Binder edits against a bacterial polyketide cyclase

The site on this bacterial polyketide cyclase posed a problem of mixed chemistry. A proline-rich loop and a neighbouring helix offered nonpolar surface, but acidic side chains and an arginine lay close around them. A binder had to cover the greasy part without burying those charges unpartnered. All structures and changes in binding described here came from computation, not measurement.

Target sequence: MSRIIRRTFVAAPADLVWELLQDFAQWHPRLSIYSGGPEADADIVVSVQSQDDETRTLTYTMPEPPFPITNDRASVQVQAFSDTTCHVEWSAEFESDPGIIHLLEDQLGDDVFKLALDRLATAAHERQAADVAAAASASA

Starting sequence of the 66-residue helical minibinder: GPLRDLEEFRREFTPEEIEEAAREFARALEEDPEEAISYFIRLFEVASFRVIRRFREVILAWPRSR

Modelled complex:
């Protein structure tokens, strides 16, 4: 059993980030929770196992993973840090061939998971800034 | 090594082209598995899912105990 964990800081409220996570395709075009997303790749499908709004945790599997892995389970959690900031942790467990497992742990973690988290952090911050600007204009 | 530039995969490949690329990748995997796996992960950003899926099959079939 292998495990990947990556975490990033996000300059946006936890609830905003949790809302954005419902549409993976907007911040990672090669990954989608469902096949009907506007830029979803039809060959990448996730099966949501649970969604807990209280803990802001989404757990999923991939019936046909794009990577050479089996028995996968992944979770994404939004952890509030302040009223306007949070962290997002993306973790996965899986089986793979012992001969490549260390390469997969390093490469998937850095080039897929951390990259997707960084894109999410950027999108969330941009959305937060837009909301703040809109609120300021409405008050003027 | 025997691996073509990743940017070539941005265009649509025919089934025959996919099989030729998969044979190249299989040779690369045998020669330098570390480099080949790194290449495969980077392929995810550029290639169609048909190419990615075929390369995944090459990795799954690879005899790792040699």
């Amino acid at each position: 059993m292998s495990r990947i964990i990556r975490r990033t800081f996000v300059a946006a409220p936890a609830d905003l980030v949790w809302e954005l996570l419902q549409d993976f395709a907007q911040w990672h075009p090669r990954l989608s929770i469902y096949s009907g997303g506007p830029e979803a790749d039809a060959d990448i499908v996730v099966s949501v196992q649970s969604q807990d709004d209280e803990t802001r945790t989404l757990t999923y599997t991939m019936p046909e993973p794009p990577f050479p892995i089996t028995n996968d389970r992944a979770s994404v959690q939004v952890q509030a840090f302040s009223d306007t900031t949070c962290h997002v942790e993306w973790s996965a467990e899986f089986e793979s061939d012992p001969g490549i497992i260390h390469l997969l742990e390093d490469q998937l973690g850095d080039d897929v998971f951390k990259l997707a988290l960084d894109r999410l952090a950027t999108a969330a911050h941009e959305r937060q800034a837009a909301d703040v600007a809109a609120a300021a204009s409405a008050s003027a | 090594g025997p691996l073509r530039d990743l940017e070539e995969f941005r265009r649509e490949f025919t089934p025959e082209e996919i099989e030729e690329a998969a044979r190249e990748f299989a040779r690369a995997l045998e020669e330098d598995p570390e480099e080949a796996i790194s290449y495969f992960i980077r392929l995810f950003e550029v290639a169609s899912f048909r190419v990615i899926r075929r390369f995944r099959e090459v990795i799954l079939a690879w005899p790792r105990s040699r």

At the start, binder helix 2 lay against target L103, Q107 and L108 and reached across to target F67. Binder helix 3 ran along the target's P65 to P68 loop. Each variant was built on the running best and compared with it. Edited residues always belong to the binder.

1. E34->K/I41->V changed two positions in helix 2. E34 had rested on target L103, and I41 on target Q107 and L108. From what the model said, the pair likely enhanced binding, and the variant became the running best. Both new residues kept those partners, while binder S38 reached target Q107 and binder R42 reached target D111. The smaller valine may have let the helices sit closer, and lysine may have suited the acidic surroundings, but the two effects were not separated.

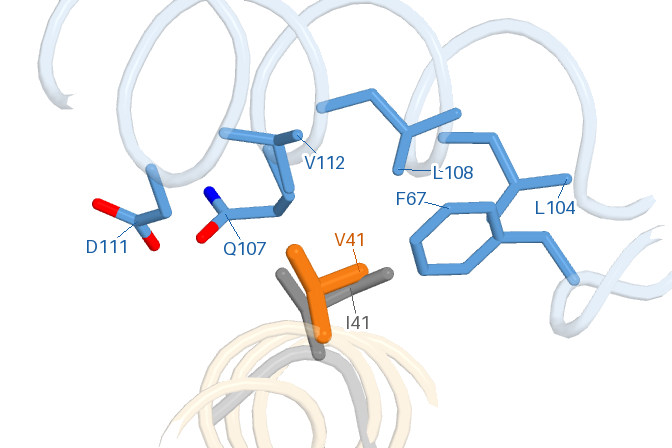
I41->V near target F67, Q107 and L108, with the old side chain gray, the new one orange and target residues blue. Throughout, dashed lines are the polar contacts of just the one model drawn; the description keeps to bonds found in a majority of the models.

2. I59->V shortened a helix 3 side chain that lay against target P68. Edited this way, the binder was expected to hold the target about as strongly, and the running best stayed unchanged. Valine still touched P68, and binder I37 picked up target L104. The extra carbon of isoleucine apparently contributed little here.

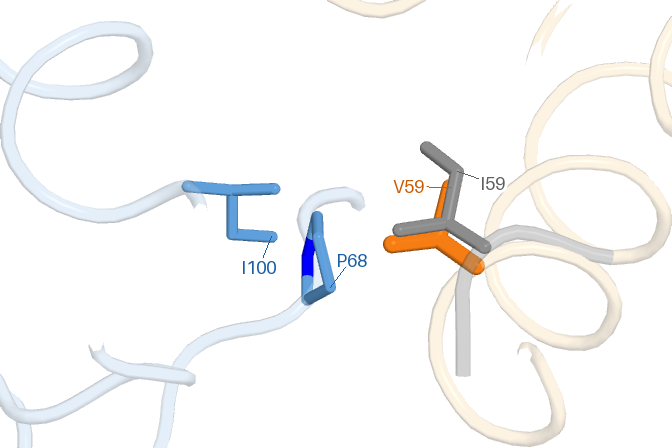
I59->V beside target P68 and I100.

3. P33->E/K34->M altered the start of helix 2, where P33 grazed target L103 and K34 leaned on it. As I read the prediction, this was a large loss for binding. The variant had no reliable placement on the target. Losing a proline suited to starting a helix, or shifting the local charge toward negative beside an acidic target, could each have contributed.

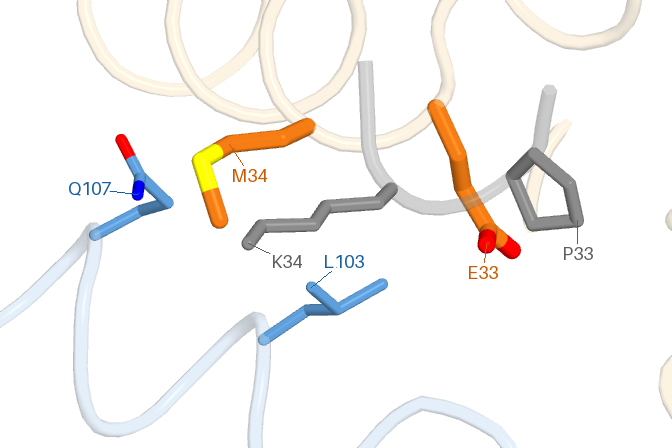
P33->E/K34->M near target L103 and Q107.

4. R42->H/F49->Y replaced an arginine that touched target D111 and a helix 3 phenylalanine that sat among target Y34, I44 and P66. Logged predicted affinity: worsened. H42 hydrogen-bonded to D111, and Y49 to the backbone of target E64, but the ring kept only P66 of its former partners. The new hydrogen bonds seemingly did not repay the lost packing or positive charge.

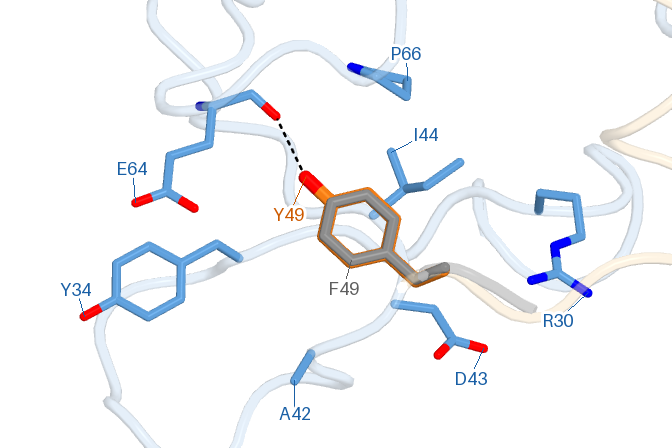
R42->H/F49->Y, shown at F49->Y with target Y34, I44, E64 and P66.

5. F44->D/E45->G/F49->A/R50->L spanned the turn between helices 2 and 3. F44 had covered target R30, I44, P66, F67 and V112, and F49 had shared I44 and P66. E45 had formed a salt bridge with target R119, and R50 had touched target E39. With these edits in place, predicted binding fell sharply, and no dependable complex emerged. Removing both rings and setting a carboxylate against nonpolar surface was a plausible cause, though the other two edits could also have mattered.

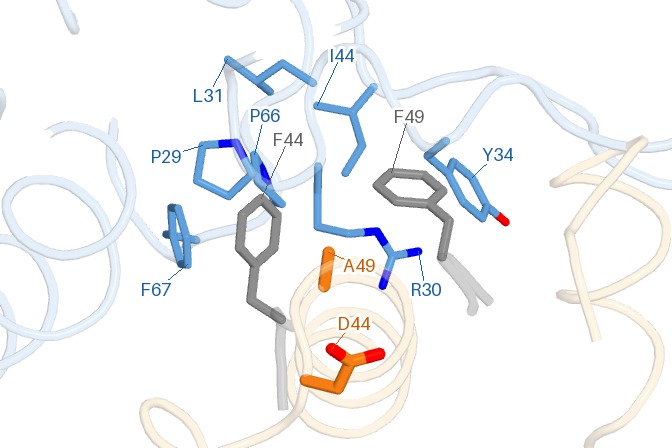
F44->D and F49->A laid onto the earlier design's pose, near target R30, I44, P66 and F67.

6. S48->Q lengthened a residue in that turn which only brushed target R30. The model indicated that the edit likely diminished binding. Glutamine brushed R30 just as lightly, so the contacts did not explain the decline.

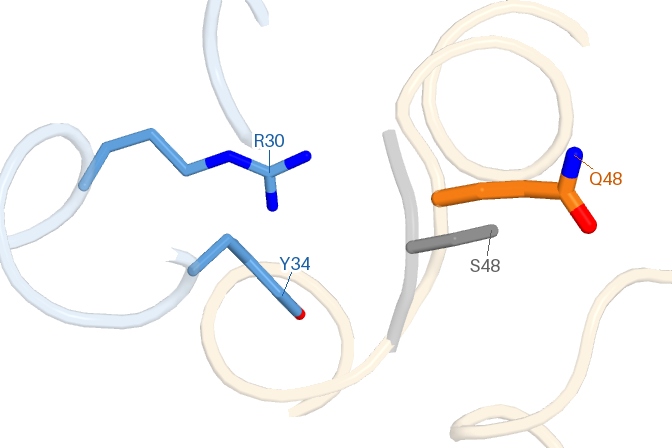
S48->Q near target R30 and Y34.

7. F44->P exchanged the aromatic ring near the end of helix 2, which covered target R30, I44, P66, F67 and V112, for proline. So edited, the binder was predicted to bind far more strongly, and it became the running best. P44 kept target I44, P66 and F67. Binder V41 now reached F67, binder I37 reached target Q107, and binder S38 moved its hydrogen bond from Q107 to target D111. I inferred that a compact, rigid, nonpolar ring let the whole helix seat better, even though the residue itself touched less.

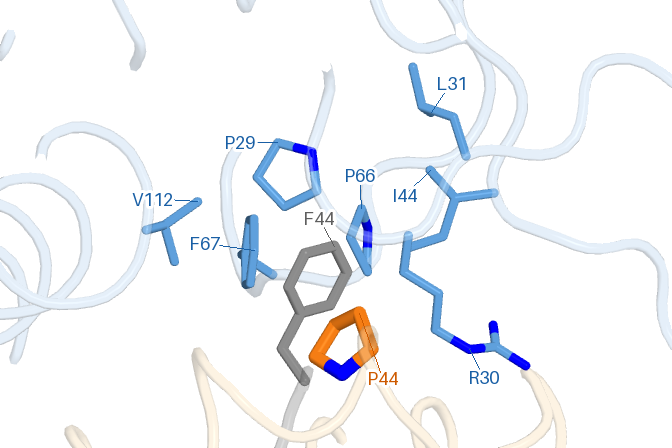
F44->P among target R30, I44, P66, F67 and V112.

8. Y39->M changed a helix 2 residue with no lasting contact to the target. The way I saw the computed result, it was a loss for binding. Methionine made no lasting contact either, so the interface offered no explanation. An effect on the binder's own packing was possible.

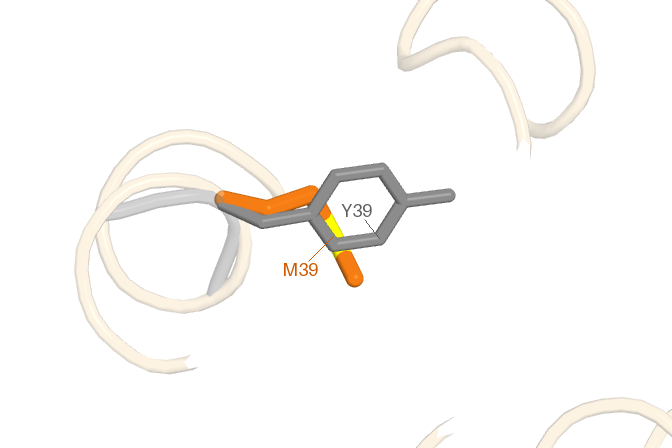
Y39->M, with no target residue near enough to draw.

9. W62->Y put a smaller aromatic ring late in helix 3, where tryptophan lay on target I100. Logged predicted affinity: much worse. The model could no longer place the binder with confidence. The broad indole may have been needed to cover I100 or to brace the binder's helices, and the narrower phenol apparently could not stand in for it.

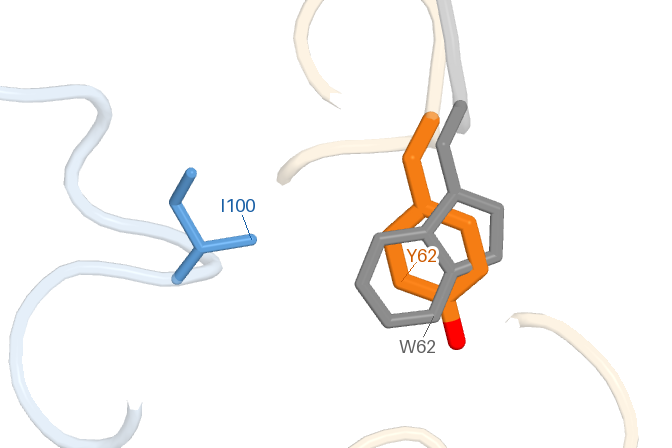
W62->Y beside target I100.

10. P44->F/V46->S/A47->G/F49->S restored the original phenylalanine at 44 and shrank three nearby residues. P44 had touched target I44, P66 and F67, and F49 had touched target I44, E64 and P66, while V46 and A47 had no steady partners. With this set in place, modelled binding fell. F44 spread onto target H28, R30 and V112, and both F44 and G47 made backbone hydrogen bonds to R30. S46 grazed R30, and S49 touched only target D41. The helix 2 contacts gained in variant 7 disappeared, which supported the idea that residue 44 governed how that helix sat.

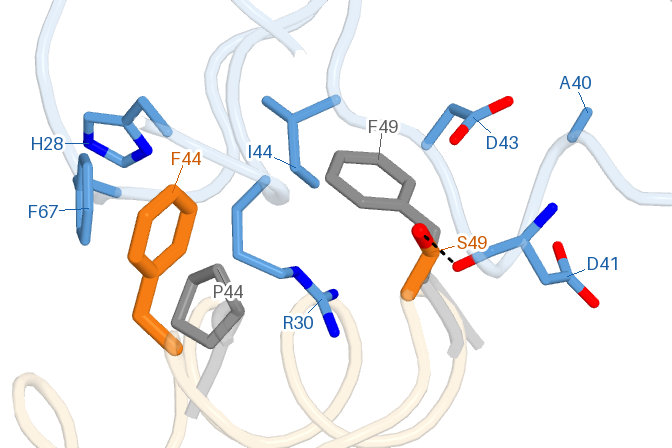
P44->F and F49->S near target H28, R30, D41, I44 and F67.

11. V46->I/R66->E changed a valine with no steady target contact and the terminal arginine, which skimmed target P98 and G99. According to the model, the pair likely weakened binding. I46 only grazed target I33, and E66 had no steady partner. Binder R64 came onto G99, but binder S65 lost its backbone hydrogen bond to that glycine. Reversing a charge near target D97 may have unsettled the tail, though this edit was not tested alone.

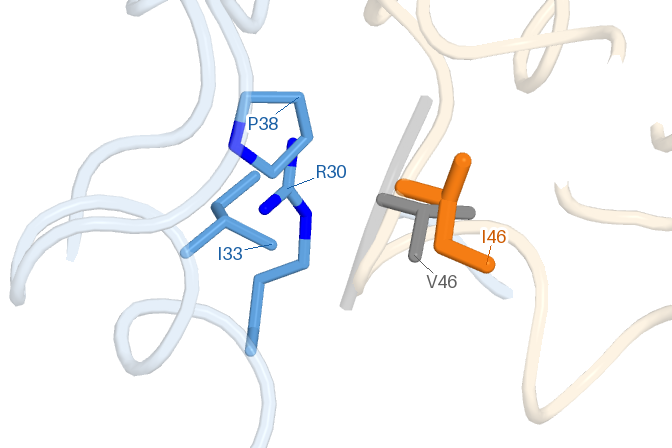
V46->I/R66->E, shown at V46->I with target R30, I33 and P38.

12. S38->Y/E45->D/I52->L/S65->G touched both interface helices. S38 had sat against target Q107 and hydrogen-bonded to target D111, and I52 had rested on target P66. S65 had bonded backbone to backbone with target G99, and E45 had no steady partner. Carrying these edits, the binder was expected to bind far less strongly. Its position on the target became uncertain. Tyrosine may have been too bulky for the serine's space, but that was only one candidate among four.

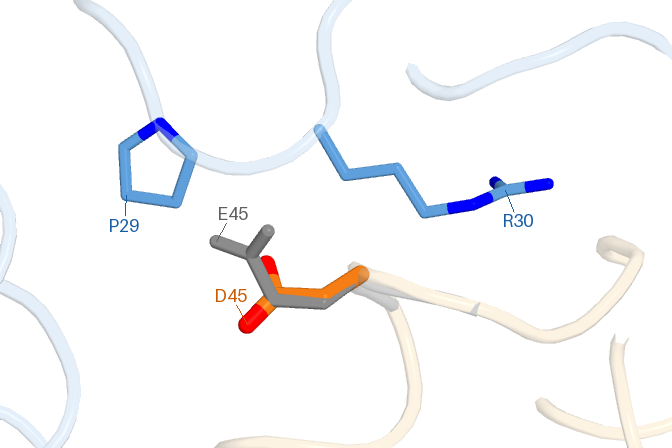
E45->D laid onto the earlier design's pose, near target P29 and R30.

13. K34->R/I37->L/S38->K/P44->R reworked the contact face of helix 2. K34, I37 and S38 had all touched target Q107, with I37 also on target L103 and S38 bonded to target D111. P44 had sat on target I44, P66 and F67. By my reading, the predicted loss for binding was large, with no trustworthy docking arrangement left. Long charged side chains at 38 and 44 probably fitted poorly where small ones had been, however acidic the wider surface was.

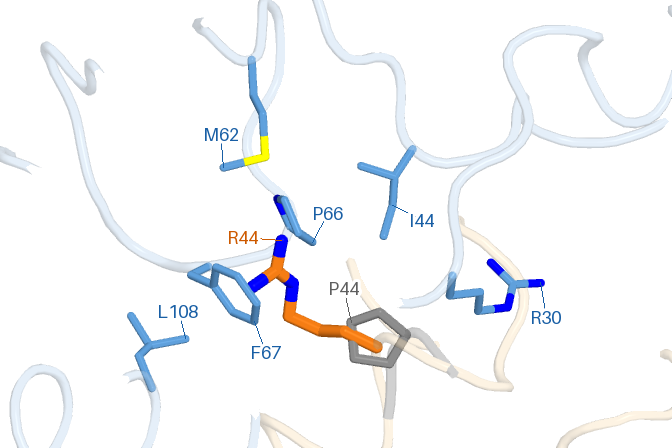
P44->R laid onto the earlier design's pose, among target R30, I44, P66 and F67.

14. F40->M/A47->G/F49->L/R53->V mainly concerned residues facing the proline-rich loop. F40 had covered target F67 and P68, F49 had touched target I44, E64 and P66, and R53 had formed a salt bridge with E64. A47 had no steady partner. Logged computed affinity: greatly worsened. No convincing complex formed in the model. Giving up aromatic packing and a charge pair together may have loosened the hold on this loop.

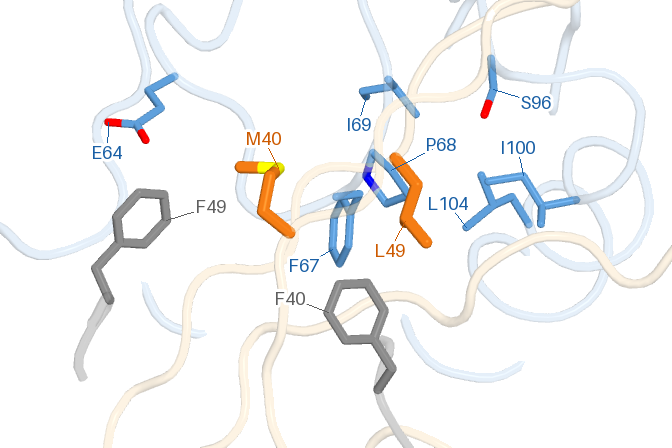
F40->M and F49->L laid onto the earlier design's pose, near target E64, F67 and P68.

15. S38->Q/R50->I/R64->Y/S65->D replaced four polar residues. S38 had touched target Q107 and bonded to target D111, and R50 had formed a salt bridge with target D41. R64 had skimmed target G99, to which S65 made a backbone hydrogen bond. With these in place, predicted binding dropped steeply, and the binder found no settled position. Removing two arginines and adding an aspartate likely suited the acidic site poorly, and residue 38 had again been enlarged.

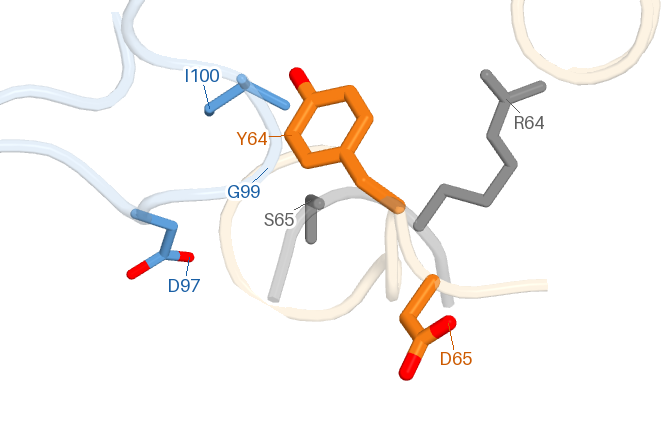
R64->Y and S65->D laid onto the earlier design's pose, near target D97, G99 and I100.

16. Y39->M/F49->M/P63->A/R66->Q combined changes in helix 2, helix 3 and the tail. F49 had touched target I44, E64 and P66, and R66 had skimmed target P98 and G99, while Y39 and P63 had no steady partners. From what the model said, the combination likely strengthened binding, and it became the running best. M49 kept I44 and P66 and added a backbone hydrogen bond to target D41. A63 settled against target D97, G99 and I100, although binder S65 lost its bond to G99. M39 and Q66 made no lasting contact. Since Y39->M alone had scored a predicted loss, flexible packing at 49 and a more regular helix end at 63 were the likelier sources, though neither was isolated.

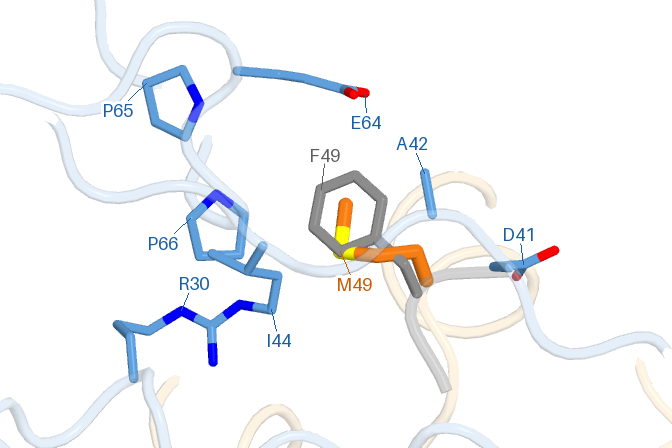
F49->M among target D41, I44, E64 and P66.

17. S48->F/R56->E changed a serine that grazed target Y34 and D41 and an arginine in the middle of helix 3. R56 had formed a salt bridge with target E64, hydrogen-bonded to the backbone of target P65, and lain along target F67 and P68. Edited this way, the binder was predicted to bind much less strongly, and it lacked a credible pose. Glutamate would face the like charge of E64 and could not donate the hydrogen bond. The bulk at 48 may have added to the cost, as glutamine there had also fared worse.

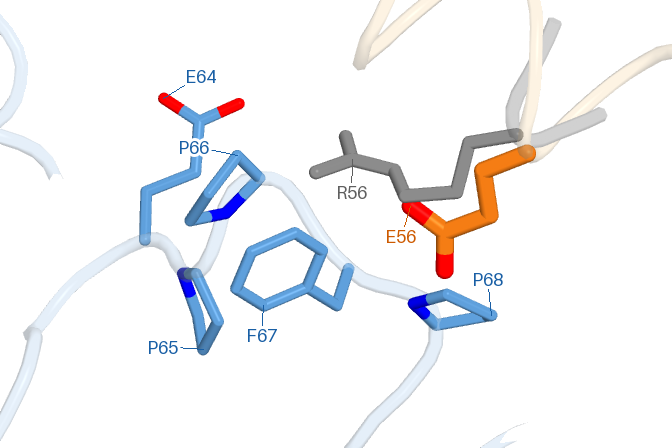
R56->E laid onto the earlier design's pose, beside target E64, P65, F67 and P68.

18. R10->Y/K34->S changed a loop arginine with no steady target contact and the lysine lying across target L103 and Q107. As I saw it, the prediction amounted to a large loss for binding. Y10 made no steady contact, and S34 hardly reached either partner. Losing the lysine's long stem may have mattered, as may the removal of two positive charges or an effect of Y10 on the fold.

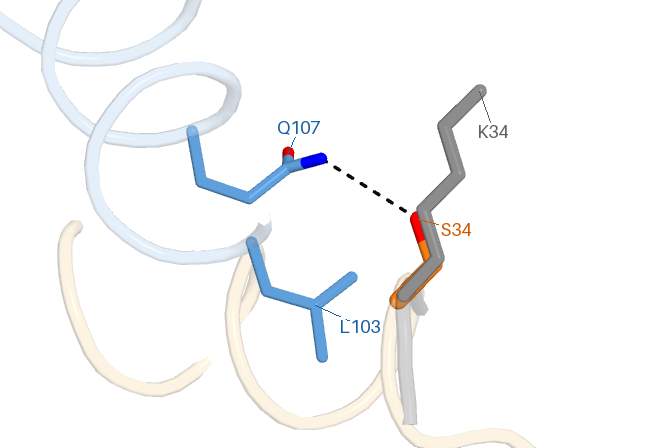
K34->S beside target L103 and Q107.

19. E12->F/S38->Q/I59->V/A63->K spread edits across the binder. E12 had brushed target E39, and S38 had touched target Q107 and bonded to target D111. I59 had rested on target I100, and A63 on target D97, G99 and I100. Logged expected affinity: far worse. The model gave no assured placement. I59->V had been neutral in an earlier background, so crowding at 38 or 63 seemed more likely, though a role for F12 could not be excluded.

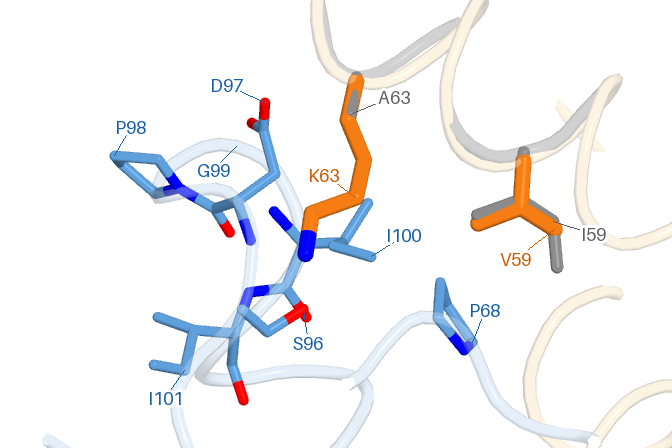
I59->V and A63->K laid onto the earlier design's pose, near target P68, D97, G99 and I100.

Variant 16 was the overall best, carrying E34->K/Y39->M/I41->V/F44->P/F49->M/P63->A/R66->Q relative to the start. Its modelled interface was confident, and it was predicted to bind far better than the starting design.

Final sequence: GPLRDLEEFRREFTPEEIEEAAREFARALEEDPKEAISMFVRLPEVASMRVIRRFREVILAWARSQ

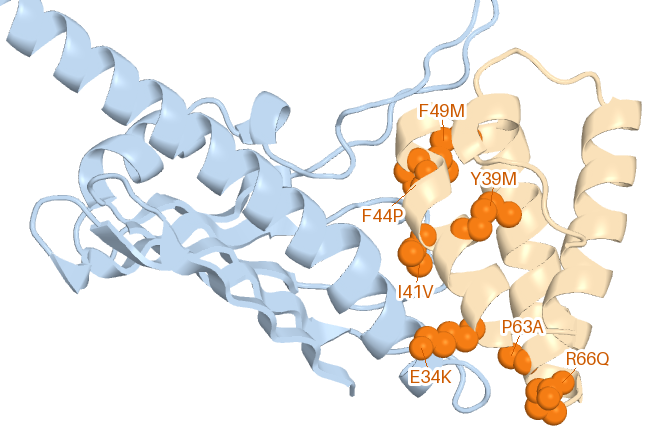
The final complex, with the target pale blue, the binder pale orange and side chains that differ from the start as orange spheres.

For this target, the predictions favored close nonpolar packing around target I44, P66, F67 and P68. Binder P44 was the clearest case, since proline alone far outperformed phenylalanine. Binder F40, M49, I52 and L60 completed that cover. Along the target helix, the favored face had K34, I37 and V41 against the stretch from target L103 to V112, with a small S38 hydrogen-bonding to target D111. Near target I100, it had the broad ring of binder W62, a branched residue at 59 and a small A63.

Arginines met the acidic rim: binder R42 lay at target D111, R50 paired with target D41, and R53 and R56 paired with target E64. R56 also bonded to the loop's backbone.

The predictions argued against tyrosine at binder position 62 and glutamine at 48, each tested alone. More tentatively, because the edits came in groups, they argued against enlarging 38 or 63, putting a charge at 44, cutting 34 or 49 down to a very small side chain, and removing or reversing the positive charges facing the rim.